# Nanobody variants against ATP-dependent RecD-like DNA helicase

Target, ATP-dependent RecD-like DNA helicase: MIAAQKNSRPAATSFICVLRRAAFVAPNSFYQVLYVQVLEAPFAKKQAEITVVGRFGQLKVGQAYRFIGYWQTRARFGNQFRAVDYQEVREDLHGQE

Starting nanobody (the binder), numbered sequentially along the chain: ELQLVESGGGLVQAGGSLTVSCAASGSTLIILYMGWSRQAPGKERELVAEISVLGRARYADTVKGRFTISRDNAKNTLYLQMNSLKPEDTAMYYCAAITIDSNYPDEYEYWGQGTQVTVSG

Computed backbone of the complex, before any changes:
């Protein structure tokens, strides 16, 4: 097998979801583990449940967010979406701006 | 290999200001997060501030409104501007980083040697 070598900046992807639960909030850092439900994603159907990990401020359950990041596999936790940024999204996702 | 070197620490009177810096070198990997942690003698290390590759900053409640983290991509340097300093801010301040290829994305993997900040009065 020939390993492809390219400039190794992994392409970030994004998706829109609703925060369902903060499963873990680190007491002395910004790290959190979130369970979210997909509204729009290139890699999952609407309503799929995804684990998002990252470093966040105070998020609201039931609020829609866009997460930007990449998938990462961790030995003890499997595939998780590692967010490097996020923004609050309006509930109306009809693309009207 | 990524190396982090802090500078700018020193002695300052309560109410004063100080900027500490951290130079990053020795790697072309994308640094997803850079941060400042501090440790006073006999206490646990405390994450004070961090900034993502996209520029989103976060602060511990104990320093909100007094400290500002910033990142200069052209100089490959991280800064912490500390205003309204208090004696409880006395600590060794460590620069830290998480790179894109980290096996432990919830933990900082790269650390500097630290720079001492001492607040008197």
């Amino acid at each position: 097998m020939i390993a492809a070598q390219k400039n190794s900046r992994p392409a970030a992807t994004s998706f829109i979801c609703v925060l369902r639960r903060a499963a873990f909030v680190a007491p002395n850092s910004f790290y959190q583990v979130l369970y979210v439900q997909v509204l729009e994603a290139p890699f999952a159907k609407k309503q799929a449940e995804i684990t998002v990990v990252g470093r966040f401020g105070q998020l609201k359950v039931g609020q829609a967010y866009r997460f930007i990041g990449y998938w990462q596999t961790r030995a003890r936790f499997g595939n998780q979406f590692r967010a490097v940024d996020y923004q609050e999204v309006r509930e109306d996702l009809h693309g009207q701006e | 290999e990524l190396q982090l070197v802090e500078s700018g620490g020193g002695l300052v009177q309560a109410g004063g200001s100080l900027t500490v810096s951290c130079a990053a070198s020795g790697s072309t990997l994308i640094i997803l997060y850079m941060g400042w942690s501090r440790q006073a003698p006999g206490k646990e290390r405390e994450l004070v501030a961090e900034i993502s590759v996209l520029g989103r900053a976060r602060y511990a409640d104990t320093v909100k409104g007094r400290f500002t983290i910033s990142r200069d991509n052209a100089k490959n340097t991280l800064y912490l501007q500390m205003n309204s300093l208090k004696p409880e801010d006395t600590a060794m301040y460590y620069c830290a980083a998480i790179t894109i290829d980290s096996n432990y994305p919830d933990e900082y993997e790269y650390w500097g040697q630290g720079t001492q900040v001492t607040v008197s009065g």

All structures and binding effects described here were computed, not measured.

## S52I/E107R

S52I/E107R rendered the nanobody a weaker predicted binder than the starting design, its parent. Binder Ser52 in CDR2 had only grazed target Val84, as had CDR3 Glu107 target Arg55. The variant could not be placed reliably on the target. Crowding by isoleucine or repulsion between arginines may have contributed, but the mutations were not separated.

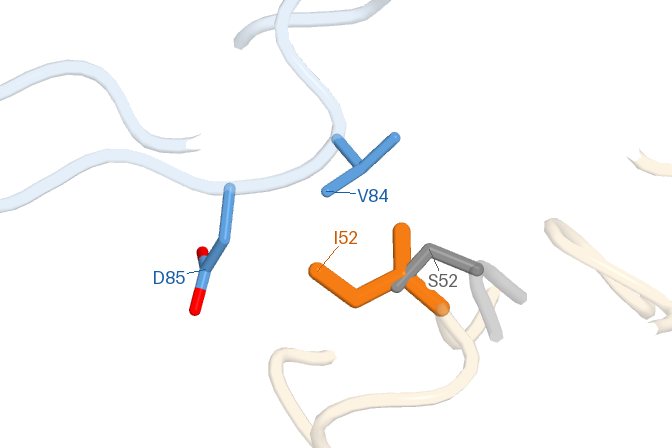
S52I near target Val84 and Asp85, with the old side chain in gray, the new in orange and target residues in blue. Only one of the repeated predictions is pictured each time, with dashes for its possible hydrogen bonds; some don't hold up in repeat predictions, and the text doesn't count them.

## I98P

Incorporating I98P reduced predicted affinity. Binder Ile98 in CDR3 had made only marginal contact with target Arg55 and Arg82, and no dependable binding mode emerged for the variant. Proline restricts the backbone and lacks an amide hydrogen, so it may have distorted the base of the loop.

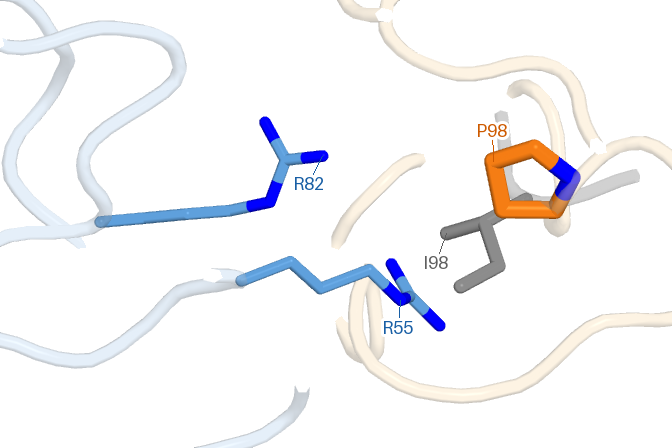
I98P near target Arg55 and Arg82.

## Y33N/R58F

The Y33N/R58F variant was predicted to bind about as well as the parent and was not retained. In CDR1, Asn33 still lay against target Arg55 but lacked tyrosine's hydrogen bond to the Ala83 backbone. In CDR2, Phe58 preserved packing with target Phe30, Phe56, Gly57 and Tyr86 but lost the hydrogen bond to Tyr86. Target Asp85 exchanged its salt bridge with binder Arg56 for hydrogen bonds with Ser52 and the Leu54 backbone, suggesting that gains offset losses.

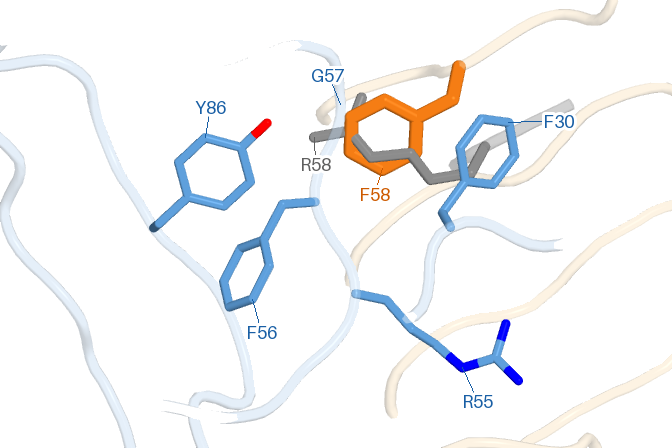
R58F near target Phe30, Arg55, Phe56, Gly57 and Tyr86.

## P105L

Modelled binding rose after P105L, and this variant became the parent. Binder Pro105 in CDR3 had rested against target Arg74 and Arg82. Leucine kept the Arg82 contact, reached target Tyr31 and Val53, and hydrogen-bonded through its backbone to target Arg55, which also gained packing from binder Tyr108. A longer hydrophobic side chain on a freer backbone plausibly outweighed the contacts lost with target Pro10 and Gln72.

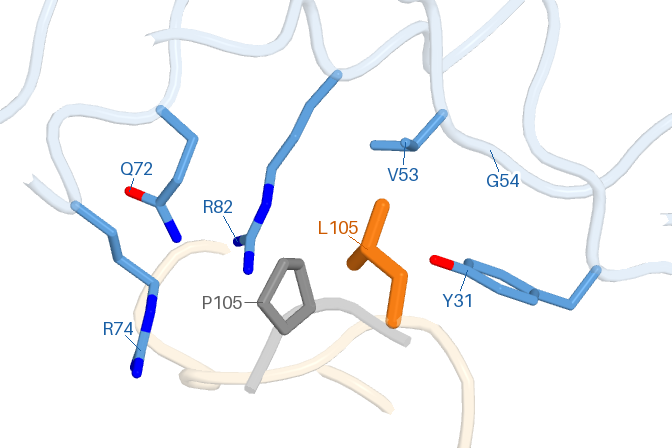
P105L near target Tyr31, Val53, Arg74 and Arg82.

## I98N

The I98N variant was predicted to bind far more weakly. In the new parent, CDR3 Ile98 packed against target Arg55, whereas asparagine left the complex without a credible arrangement. Together with I98P, this suggested a need for a hydrophobic side chain that supports the loop and meets arginine's aliphatic stem.

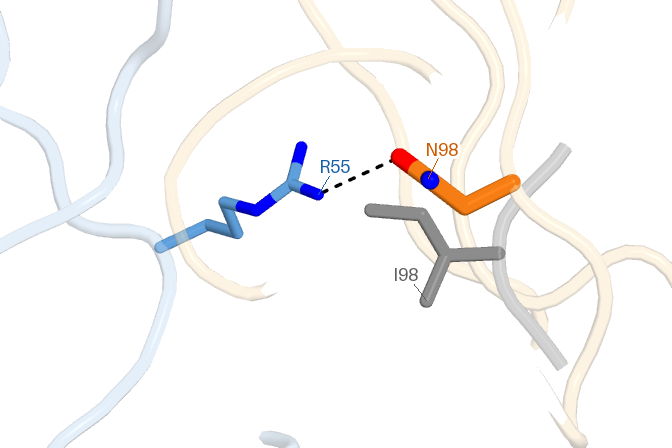
I98N near target Arg55.

## Y33D

For the binder carrying Y33D, computed association was disfavored relative to the parent. CDR1 Tyr33 had packed against target Arg55 and hydrogen-bonded to the Arg55 and Ala83 backbones. The variant's placement was uncertain. Although aspartate can pair with arginine, its charge may have been costly to bury here, since neutral asparagine had been tolerated alongside R58F.

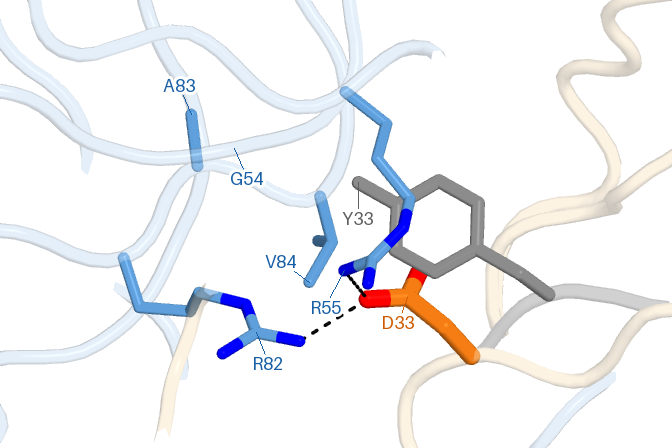
Y33D near target Arg55, Arg82, Ala83 and Val84.

## R56N

R56N left predicted binding essentially unchanged, and the parent was kept. CDR2 Arg56 had formed a salt bridge with target Asp85 and engaged Tyr86 through packing and a hydrogen bond to its backbone. Asparagine only hydrogen-bonded to Asp85. New hydrogen bonds from binder Ser52 to target Asp85 and from binder Tyr33 to the target Val84 backbone may have compensated.

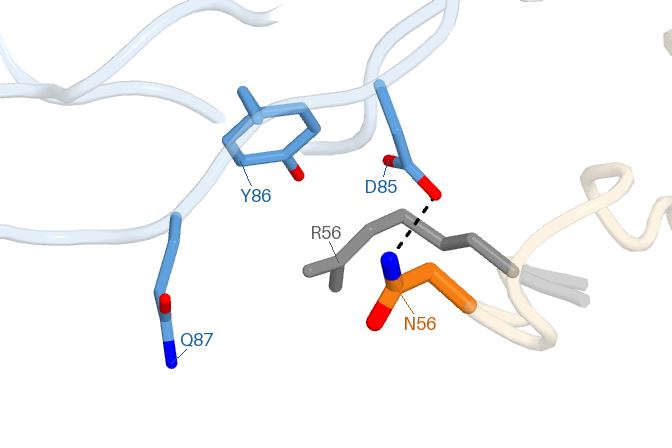
R56N near target Asp85, Tyr86 and Gln87.

## I100F

Incorporating I100F did not appreciably alter predicted affinity, and it was set aside. This CDR3 residue remained against target Tyr70, while its other packing shifted from target Arg9 to Pro10 and its backbone hydrogen bond from Tyr70 to Arg82. The ring apparently offered an even exchange.

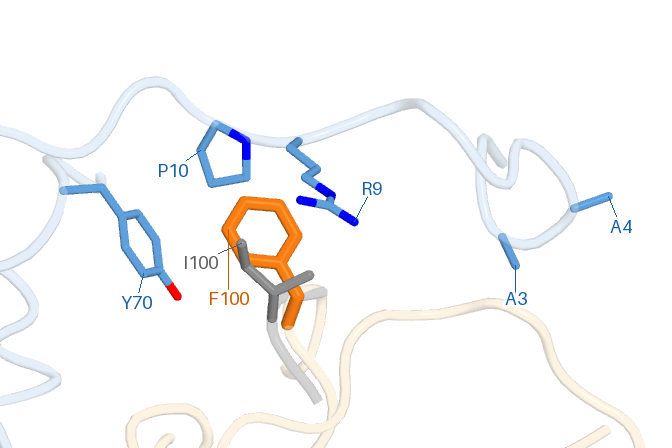
I100F near target Arg9, Pro10 and Tyr70.

## R58Q

The R58Q variant was predicted to bind better and became the parent. CDR2 Arg58 had contacted target Phe30, Phe56 and Gly57 and hydrogen-bonded to Tyr86, whereas glutamine retained only the Phe30 packing. The contacts therefore did not explain the gain. Removing positive charge near target Arg55 might have helped, although neutral phenylalanine had brought no net benefit when paired with Y33N.

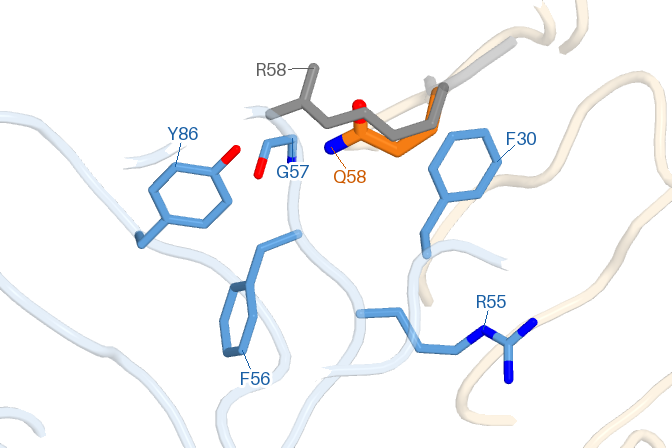
R58Q near target Phe30, Arg55, Phe56, Gly57 and Tyr86.

## I100W

Modelled binding moved neither up nor down after I100W, which was not carried forward. CDR3 Ile100 had packed against target Arg9 and Tyr70. Tryptophan instead lay against target Asn7, Ser8 and Pro10, with backbone hydrogen bonds to Tyr70 and Arg82, while binder Leu105 lost contact with target Val53. As with phenylalanine, extra bulk seemed to be accommodated without benefit.

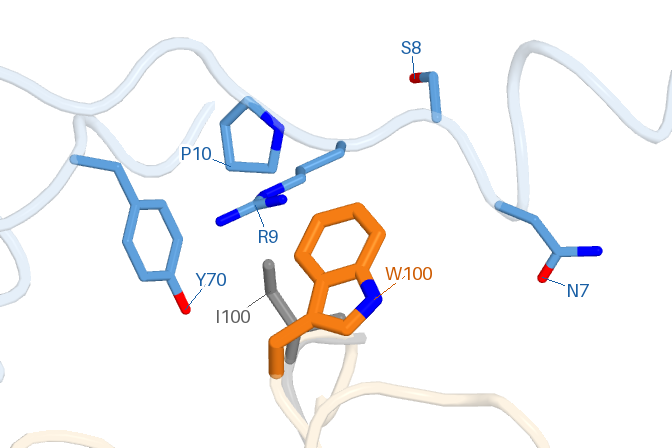
I100W near target Asn7, Ser8, Arg9, Pro10 and Tyr70.

## Y33F/N103E

Overall, the Y33F/N103E variant bound more strongly in the model, and both mutations were retained. CDR1 Phe33 stayed against target Arg55 but gave up the hydrogen bond to the Ala83 backbone. In CDR3, Glu103 replaced a backbone hydrogen bond to target Arg74 with a salt bridge and kept the one to Arg82. Binder Asp101 also paired with target Arg9, and binder Gln58 hydrogen-bonded to target Tyr86. Charge complementarity was a plausible cause, but neither mutation was tested alone.

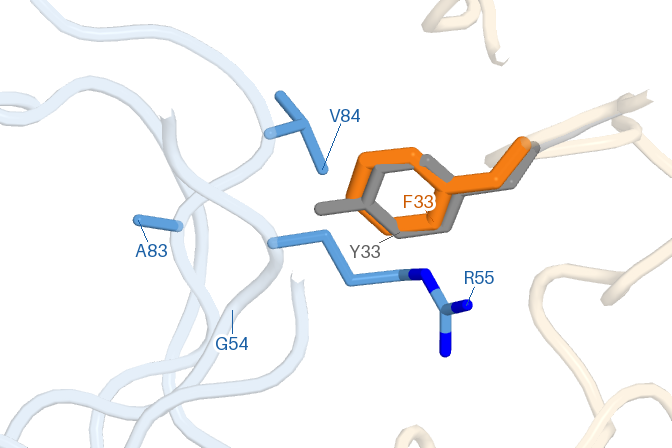
Y33F near target Gly54, Arg55, Ala83 and Val84.

## Y104S

With Y104S, predicted association was on par with the parent, which remained in place. CDR3 Tyr104 had only brushed target Arg74 and Arg82, and serine scarcely reached Arg82, while binder Tyr108 gained packing with target Arg55. The ring at position 104 appeared to contribute little.

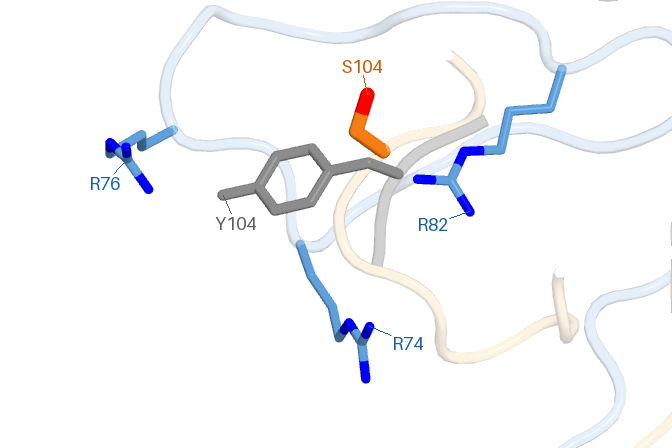
Y104S near target Arg74, Arg76 and Arg82.

## D106G

D106G made the nanobody a stronger predicted binder and was carried forward. CDR3 Asp106 had rested against target Tyr31, whereas glycine formed a backbone hydrogen bond to target Arg55. Binder Tyr104 now met target Tyr31 and binder Tyr108 met target Arg55, although the salt bridge to target Arg9 was lost. Glycine's small size and flexibility may have let the loop settle more closely.

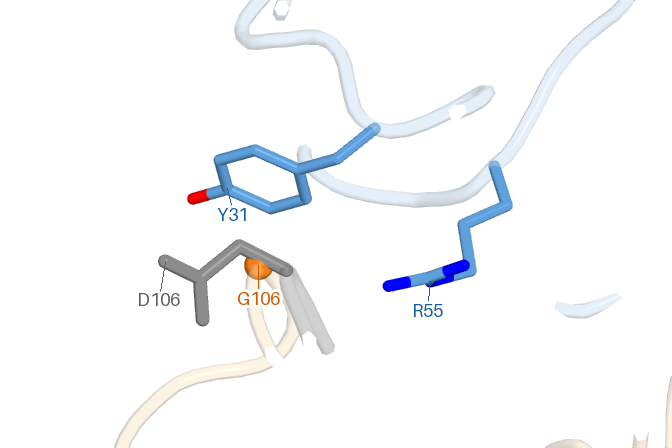
D106G near target Tyr31 and Arg55.

## L32N/Y59N

Incorporating L32N/Y59N sharply reduced predicted affinity. CDR1 Leu32 had packed against target Tyr70, but asparagine contacted target Val84 instead. Position 59 in CDR2 only skimmed target Phe30 before and after. Loss of hydrophobic contact with Tyr70 was one possible cause, but a structural role for binder Tyr59 could not be excluded.

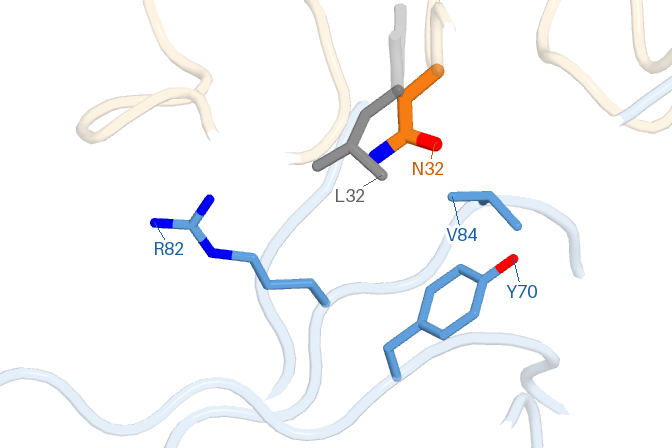
L32N near target Tyr70, Arg82 and Val84.

## S52R

According to the model, binding fell after S52R. CDR2 Ser52 had sat against target Val84 and hydrogen-bonded to its backbone. Arginine bonded to the target Arg55 backbone instead and packed against Arg55, Val84 and Asp85. Despite other new contacts, binder Arg56 lost its salt bridge, and binder Leu32 and Leu54 lost their packing with target Tyr70 and Val84, respectively. The long, charged side chain probably disturbed its neighbors.

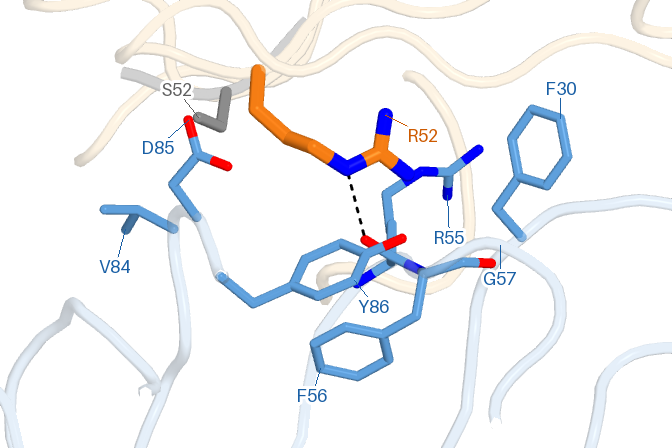
S52R near target Arg55, Val84 and Asp85.

## Y104I

The Y104I variant was predicted to bind about the same as the parent and was not adopted. CDR3 Tyr104 had by now come to lie against target Tyr31 and Phe77. Isoleucine made no persistent target contact, while binder Ile30 gained packing with target Tyr70. As with Y104S, the ring seemed dispensable.

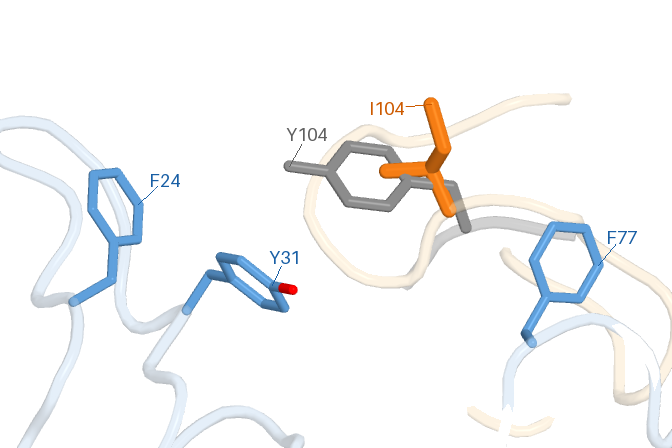
Y104I near target Phe24, Tyr31 and Phe77.

## Y33F/R58Q/N103E/P105L/D106G

The best design combined these mutations. It was predicted to bind far better than the starting nanobody, with a confidently modelled interface.

Final sequence: ELQLVESGGGLVQAGGSLTVSCAASGSTLIILFMGWSRQAPGKERELVAEISVLGRAQYADTVKGRFTISRDNAKNTLYLQMNSLKPEDTAMYYCAAITIDSEYLGEYEYWGQGTQVTVSG

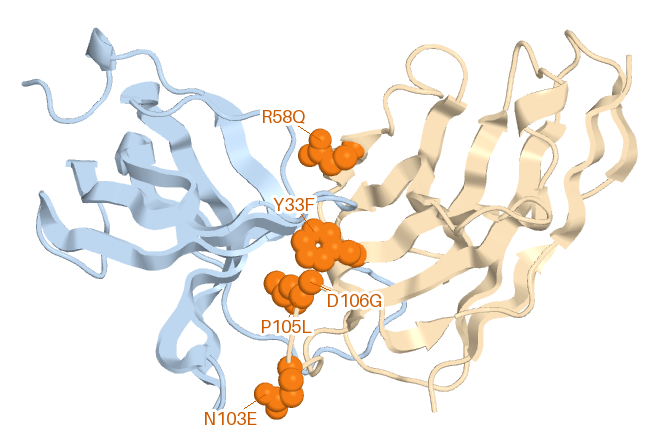
The final complex, with the target in pale blue, the binder in pale orange and side chains differing from the start as orange spheres.

The predictions favored a binder that surrounded target Arg55, using an aromatic ring at binder position 33, hydrophobic Ile98, Tyr108, a salt bridge from Glu50 and backbone hydrogen bonds from Leu105 and Gly106. The CDR3 backbone also engaged target Arg82, and acidic Glu103 lay against target Arg74. Binder leucines 32, 47, 54 and 105 covered target Tyr70, Phe30, Val84 and Tyr31, respectively. In CDR2, small Ser52 and neutral, polar Gln58 were preferred.

Binder positions 56, 100 and 104 tolerated the substitutions tried without predicted gain. The predictions disfavored proline or asparagine at 98, aspartate at 33 and arginine at 52, as well as the pairs S52I/E107R and L32N/Y59N. They generally favored preserving hydrophobic packing and letting the CDR3 backbone reach the target's arginines over simply adding bulk or contacts.